Side-chain replacements in a minibinder against the damage-inducible protein DinB

The binder covers a surface of DinB from Sphingobacteriaceae where helices meet loops, and where nonpolar side chains lie beside charged and polar ones. All structures here are computer models, and every effect on binding is predicted from them rather than measured.

Target sequence: MQSFRDKLDDLLNYTFIADKRIISVFESMTSPIPQAEALFSHVLNSQHIWVKRMQYEPQEYERFQHHSVSNFRQIQAENASLLRYCLDTYPLETRVSYANSQGEEFTDAVGDILFHVINHSTYHRAQIASIFRKGGYQPPVTDYIFMKREGLL

Starting binder, 70 residues: QNFDFDGNKDDASLFRYAVYAFPKGDPEAAYEFARLLLGDDDEGNSADDPAVQARIEKIIAAYEKQQAQQ

The predicted pose of the binder on its target:
Amino acid sequence: MQSFRDKLDDLLNYTFIADKRIISVFESMTSPIPQAEALFSHVLNSQHIWVKRMQYEPQEYERFQHHSVSNFRQIQAENASLLRYCLDTYPLETRVSYANSQGEEFTDAVGDILFHVINHSTYHRAQIASIFRKGGYQPPVTDYIFMKREGLL
Amino acid sequence: QNFDFDGNKDDASLFRYAVYAFPKGDPEAAYEFARLLLGDDDEGNSADDPAVQARIEKIIAAYEKQQAQQ
């Protein structure tokens, strides 16, 4: 039987692979799409901010900070490494206290935070895929079950 | 002033990004851009909320003022 921690590890790995496939499309572009860059920058910033919240460290990126395409792969790799560390290190029931960008205070379990990171990336990847199509680029296949069936995870 | 955003770092970042992404003056595209990011966030904002719309309008007014000064 797969534990909740094991399932989160599976879904984080899926998320990192799917996000890297998005990066590959950005890297292939001859005509940049700034709206898609902004959305993916936000995905990377959100991952970073959640890591910093779990570590009780100050964030280094603003929520809507722009990152150039040439930095996407490095930031993704840093986020992936730190998210895996958080999963491996913290009990999933650990309560994290933080403030949002408006100063409102919340407390959430590490397990819910990690699930949110997965869900948030998936949500915005769908928006990015739509923007890629409108811009004439074929979005990558990132459907979880399809990728698992094809041995891409 | 329009560029102050009452110290709101998110709104200031979205303004700077609109200027970066739409340097040739495209307020309708810049509006949709800000709406996509701000109205679809994990802090409970909605693009249909009048308070969120007012924030976006303030960002776009600053963007238009910036473009007019170039």

At the start, binder S13 and L14 in helix 1 and L37 in helix 2 gather around target F64, while binder D10, D42 and E43 form salt bridges with target R63. Each variant is made from the best design so far, called the template, and replacement positions always refer to the binder.

Judged against the template, a variant with F to V at position 33 and D to W at position 42 has a far looser predicted hold. It cannot be placed reliably on the target. Shrinking binder F33 may cost helix 2 its packing against target Q35 and A38, and tryptophan cannot replace the loop's salt bridge to target R63.

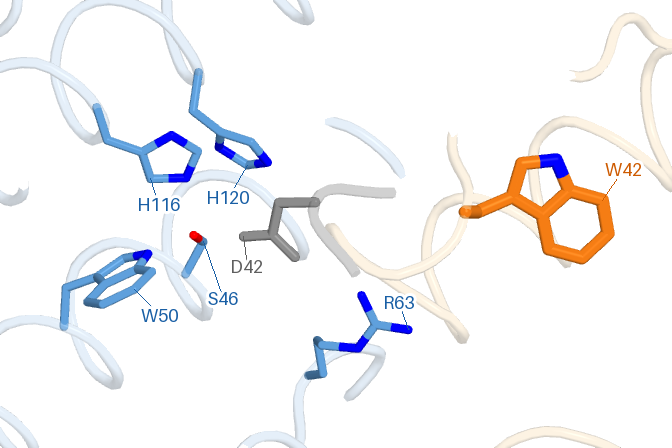
D to W at position 42, overlaid on the template's pose near target W50, R63 and H120, with the old side chain gray, the new orange and target residues blue. Each close-up shows one of several predicted models, with close polar atoms joined by dashes; a bond that most other predictions lack is treated as absent in the text.

With A to L at position 29 and E to M at position 43, the template is expected to remain the better binder. Position 29 in helix 2 makes no lasting contact either way. Binder M43 still lies against target R63 and N100, but lacks the salt bridge to R63 and the hydrogen bonds to target S101, the likelier source of the loss.

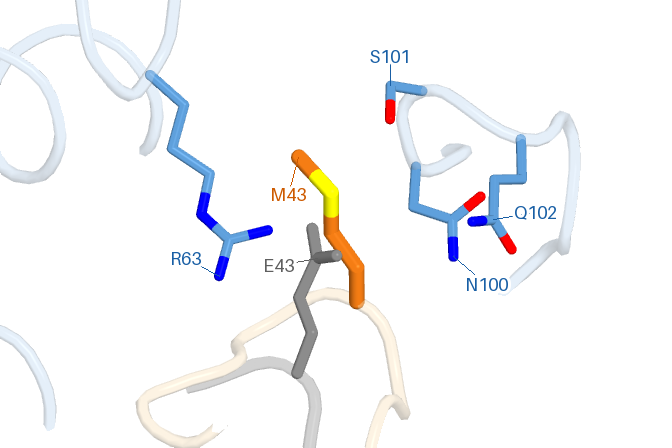
E to M at position 43, with target R63, N100 and S101.

Set against the template, L to P at position 14 with L to F at position 36 is predicted to bind far more weakly. No dependable arrangement emerges. Proline may distort helix 1 where it meets target F64, although the larger ring beside target L39 could also contribute.

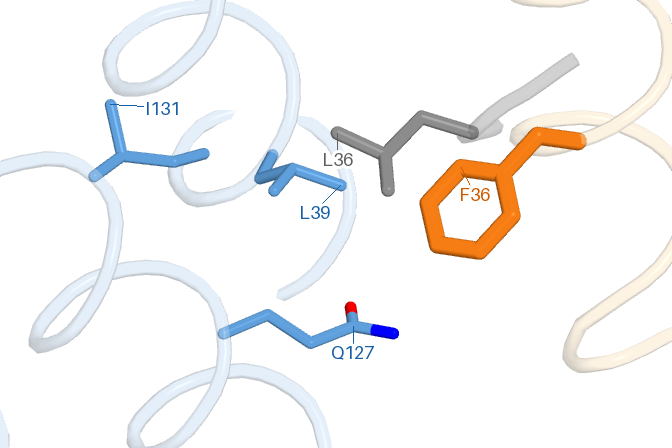
L to F at position 36, with target L39, Q127 and I131.

The predicted effect of L to K at positions 14 and 36, with E to Q at position 43, is strongly detrimental. The binder's placement becomes uncertain. Charges replace the leucines that met target F64 and L39, and glutamine removes a charge paired with target R63; any of these could be responsible.

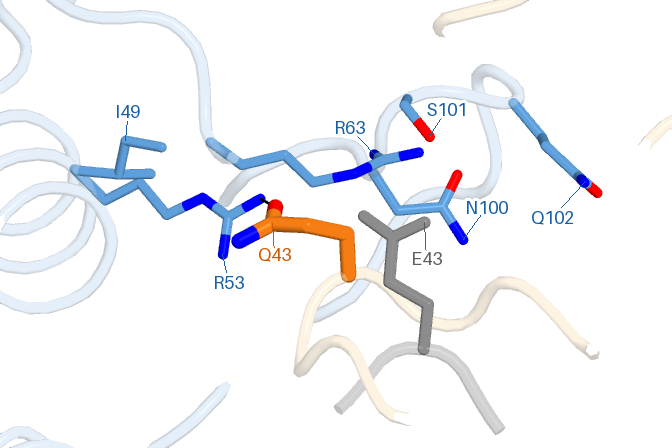
E to Q at position 43, with target R53, R63 and S101.

With E to R at position 43, the modelled hold is looser than the template's. The arginine hydrogen bonds to target Q102 but gives up the glutamate's contacts with target R63, N100 and S101. This single replacement suggests that an acid suits a loop position so close to a target arginine.

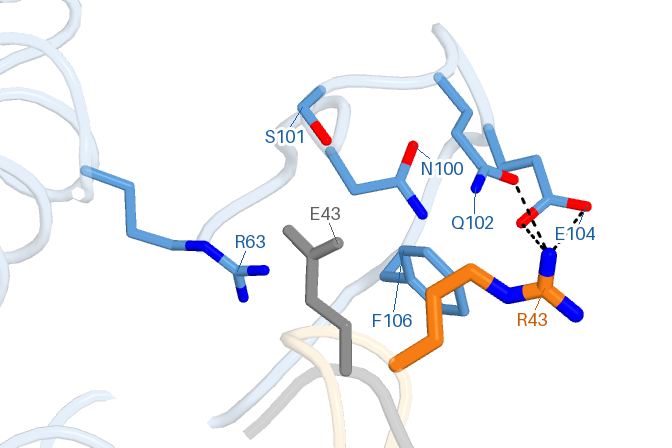
E to R at position 43, with target R63, S101 and Q102.

If L to R at position 38 and N to D at position 45 are made, the template is predicted to bind far better. Binder L38 in helix 2 only grazes target R63 and F64, as binder N45 in the loop does target R63 and Q102. The variant has no reliable docked position, so repulsion between the new arginine and target R63 is only a possibility.

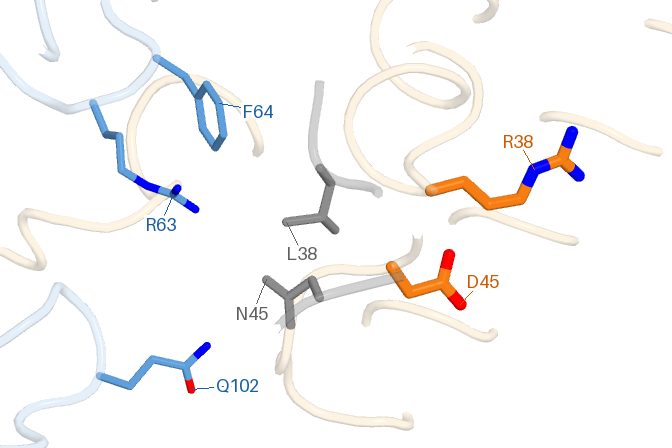
L to R at position 38 and N to D at position 45, overlaid on the template's pose near target R63, F64 and Q102.

Relative to the template, R to N at position 55 gives far weaker predicted binding. Binder R55 in helix 3 only brushes target Q102, yet the variant yields no trustworthy complex. The contacts do not explain this.

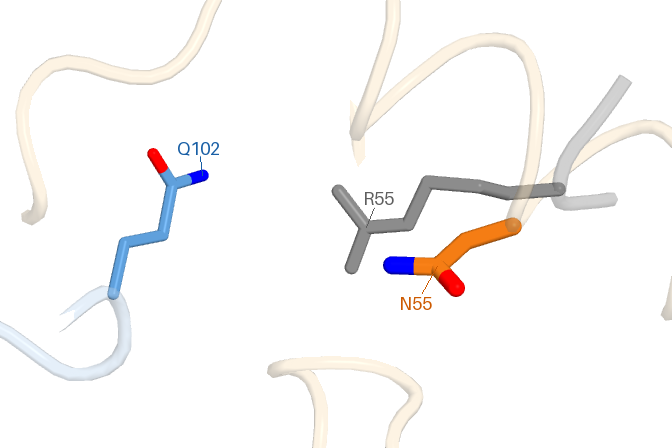
R to N at position 55, with target Q102.

The computed effect of L to I at position 14 is strongly detrimental. The residue loses its contact with target F64, the binder shifts, and binder D10 parts from target R63 and F64. New contacts from binder F5 and L36 do not compensate. Isoleucine branches closer to the backbone, so shape probably matters here as well as hydrophobicity.

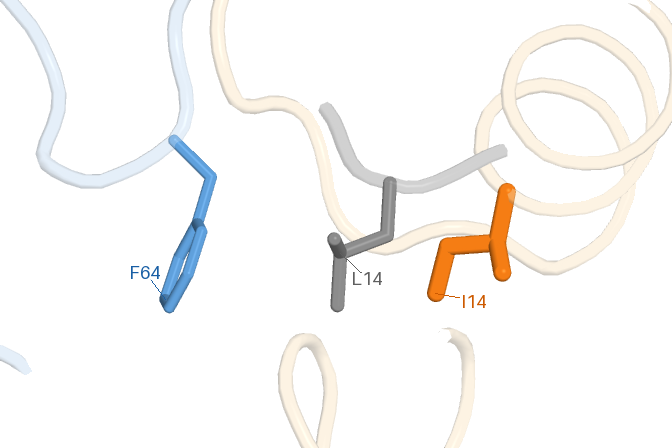
L to I at position 14, with target F64.

Combining D to E at position 41 with E to M at position 43 gives a looser predicted hold than the template's. Binder E41 reaches target H42, R63, F64 and H120, where the shorter aspartate had no stable contact. However, binder positions 42 and 43 both lose their salt bridges to target R63, which may outweigh that gain.

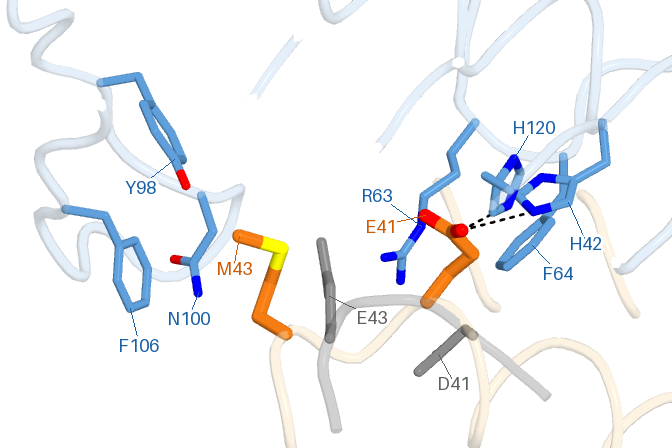
D to E at position 41 and E to M at position 43, with target H42, R63, N100 and H120.

With Y to L at position 17, Y to H at position 20 and D to N at position 40, the template is predicted to be outperformed. In helix 1, binder L17 loses a hydrogen bond to the backbone of target A38 but adds nonpolar contact with target F64. Binder H20 keeps the packing on target H66, reaches target P34, and hydrogen bonds to target E37 and H66, as its ring nitrogens allow. Binder N40 in the loop has no persistent contact. The helix changes offer a plausible explanation, though none is tested alone. All three replacements pass into the new template.

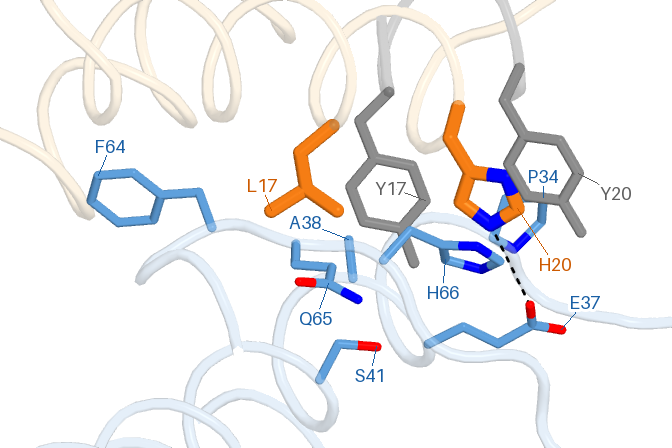
Y to L at position 17 and Y to H at position 20, with target E37, A38, F64 and H66.

Against this template, L to F at position 37 with E to A at position 43 is far weaker in predicted binding. Its position on the target is unresolved. Phenylalanine may crowd the space among target L39, H42 and F64, while alanine cannot keep the glutamate's salt bridges to target R53 and R63.

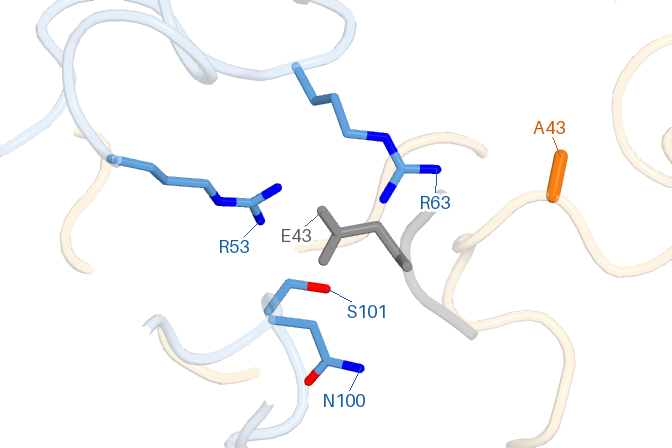
E to A at position 43, overlaid on the template's pose near target R53, R63 and N100.

The modelled effect of A to E at position 21, L to Q at position 36 and N to Q at position 45 is strongly detrimental. Binder E21 gains a hydrogen bond to the backbone of target Q35, but neighbouring binder H20 loses its bonds to target E37 and H66. Both glutamines touch the target only lightly. Disturbance of the histidine may be part of the cost.

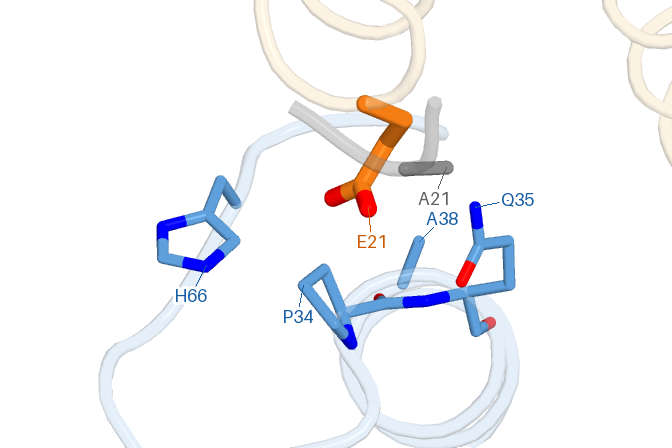
A to E at position 21, with target P34, Q35 and A38.

Judged against the template, D to H at position 10 with H to I at position 20 leaves a far looser predicted hold. Binder H10 retains only packing on target S101, and binder I20 only packing on target H66. Helix 1 thus loses a salt bridge to target R63 and hydrogen bonds at both positions, which probably accounts for the decline.

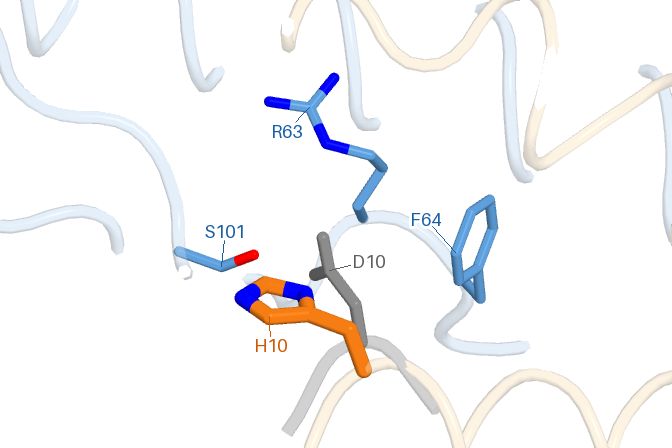
D to H at position 10, with target R63, F64 and S101.

If D to E at position 10 and N to D at position 45 are made, the variant is expected to bind better than the template. Binder E10 keeps the salt bridge to target R63 and the hydrogen bond to target S101, and its longer side chain appears to relieve a close approach to the like charge of target E62. Binder D41 also gains hydrogen bonds to target R63 and H124. Binder D45 sits near another acid, target E104, so its own contribution is unclear. Both replacements are carried forward.

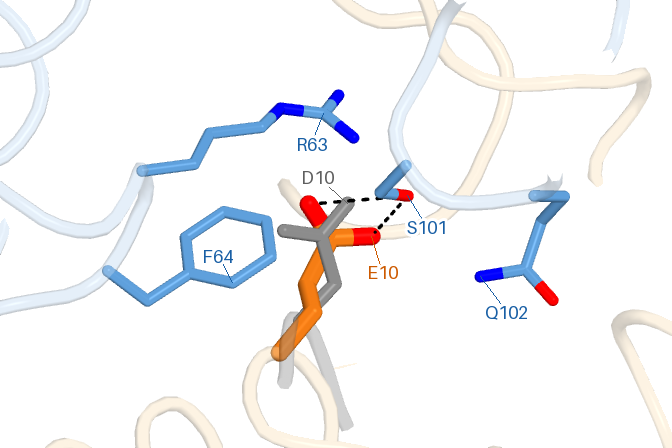
D to E at position 10, with target R63, F64 and S101.

Compared with the updated template, F to T at position 22 with D to H at position 41 is computed to bind far more weakly. Both loop positions disengage. Binder F22 had rested on target Q35, and binder D41 had come to link target H42, H120, H124 and R63. Losing a carboxylate that can both accept hydrogen bonds and pair with arginine is plausibly the larger cost.

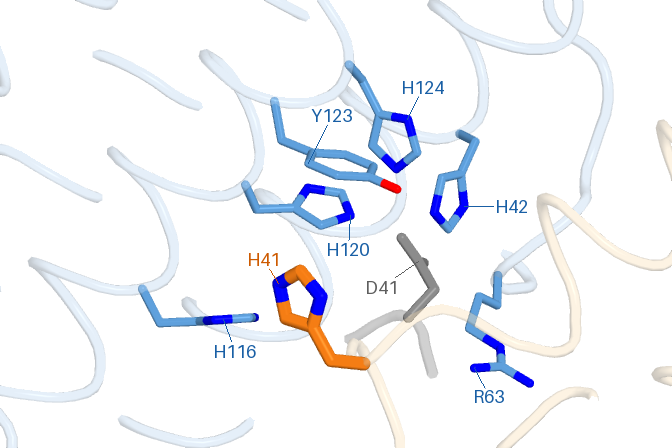
D to H at position 41, with target H42, R63, H120 and H124.

The predicted effect of A to L at position 21, L to N at position 36 and L to M at position 37 is strongly detrimental. Each new side chain touches the target, but position 37 loses its backbone hydrogen bond to target R63, and binder S13 and L17 leave target F64. The local gains may come at the expense of how helix 1 is seated.

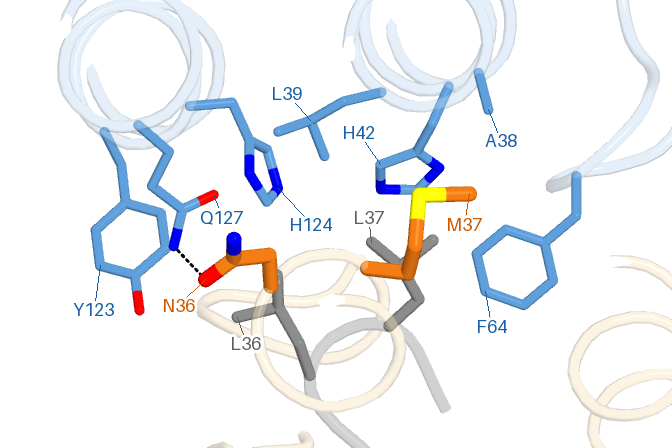
L to N at position 36 and L to M at position 37, with target L39, H42, F64 and Q127.

With L to F at position 38, the modelled hold is far looser than the template's. Either side chain meets target F64, but binder E10, S13 and L17 lose packing on target S101, F64 and H66, respectively. The bulkier ring in helix 2 seems to displace helix 1, despite new contacts from binder K9 and A21.

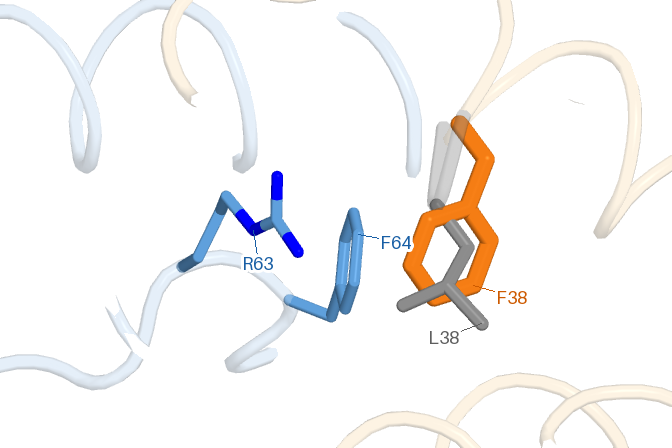
L to F at position 38, with target R63 and F64.

With S to Q at position 13 and L to N at position 36, the template is predicted to be roughly matched, and it is retained. Binder Q13 reaches target E62 as well as F64, while binder N36 gives up the leucine's contact with target Q127. Binder E10 and L38 also lose some packing, so gains and losses may cancel.

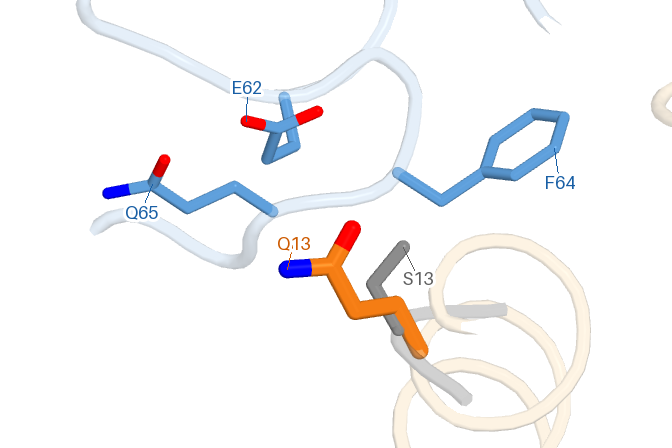
S to Q at position 13, with target E62, F64 and Q65.

Against the same template, L to N at position 36 alone gives stronger predicted binding, and it is kept. Binder N36 in helix 2 makes no lasting contact, binder L38 leaves target F64, and binder R55 gains a hydrogen bond to target Q102. The benefit may therefore be indirect. The comparison also suggests that Q13 offset this benefit in the preceding variant.

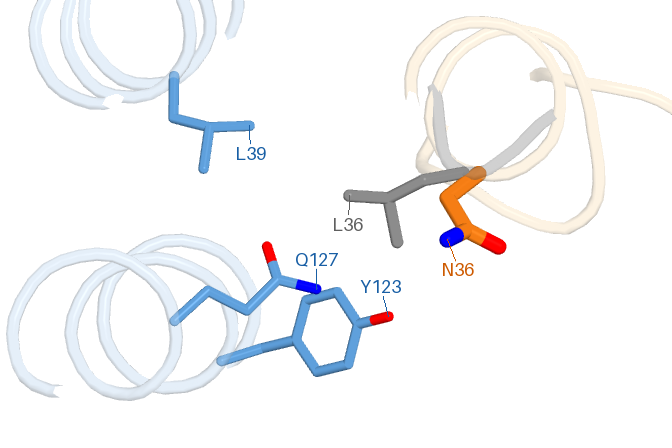
L to N at position 36, with target L39, Y123 and Q127.

This variant is the best design overall, carrying E10, L17, H20, N36, N40 and D45. Its interface is modelled with confidence, and its predicted binding is far better than that of the starting design.

Final binder sequence: QNFDFDGNKEDASLFRLAVHAFPKGDPEAAYEFARNLLGNDDEGDSADDPAVQARIEKIIAAYEKQQAQQ

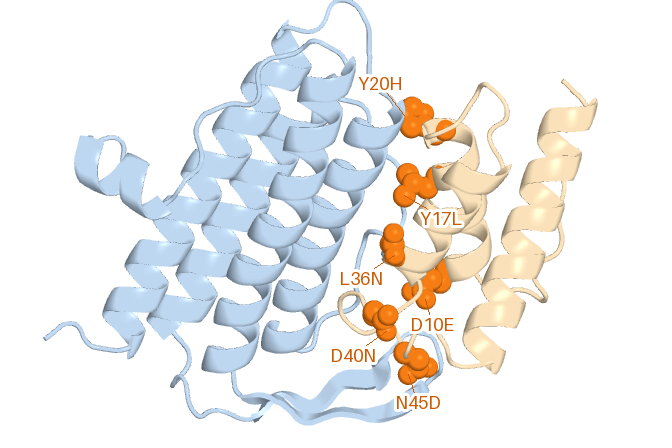
The whole final complex, with the target pale blue, the binder pale orange and side chains that differ from the start as orange spheres.

The predictions favor a binder that surrounds target F64 with closely fitting side chains: leucine at positions 14, 17 and 37, and a small serine at 13. Beside this core, they favor histidine at position 20, facing target E37 and H66, while binder F22 and F33 cover target Q35, A38 and L39. Acids carry the polar side of the interface. Binder E10 and D41 pair with target R63, binder E43 pairs with target R53, and binder D41 and D42 hydrogen bond to the target's cluster of histidines. Position 36 does better with asparagine than with leucine, even without a direct contact.

The predictions most directly disfavor isoleucine at position 14, an aromatic ring at 38, charge reversal at 43 and asparagine at 55. Removing the acids at positions 10, 41 or 42, or replacing binder L37, also accompanies large predicted losses, although those changes occur only alongside others. Extra contacts tend not to pay when they disturb the packing around target F64 or the salt bridges to target R63.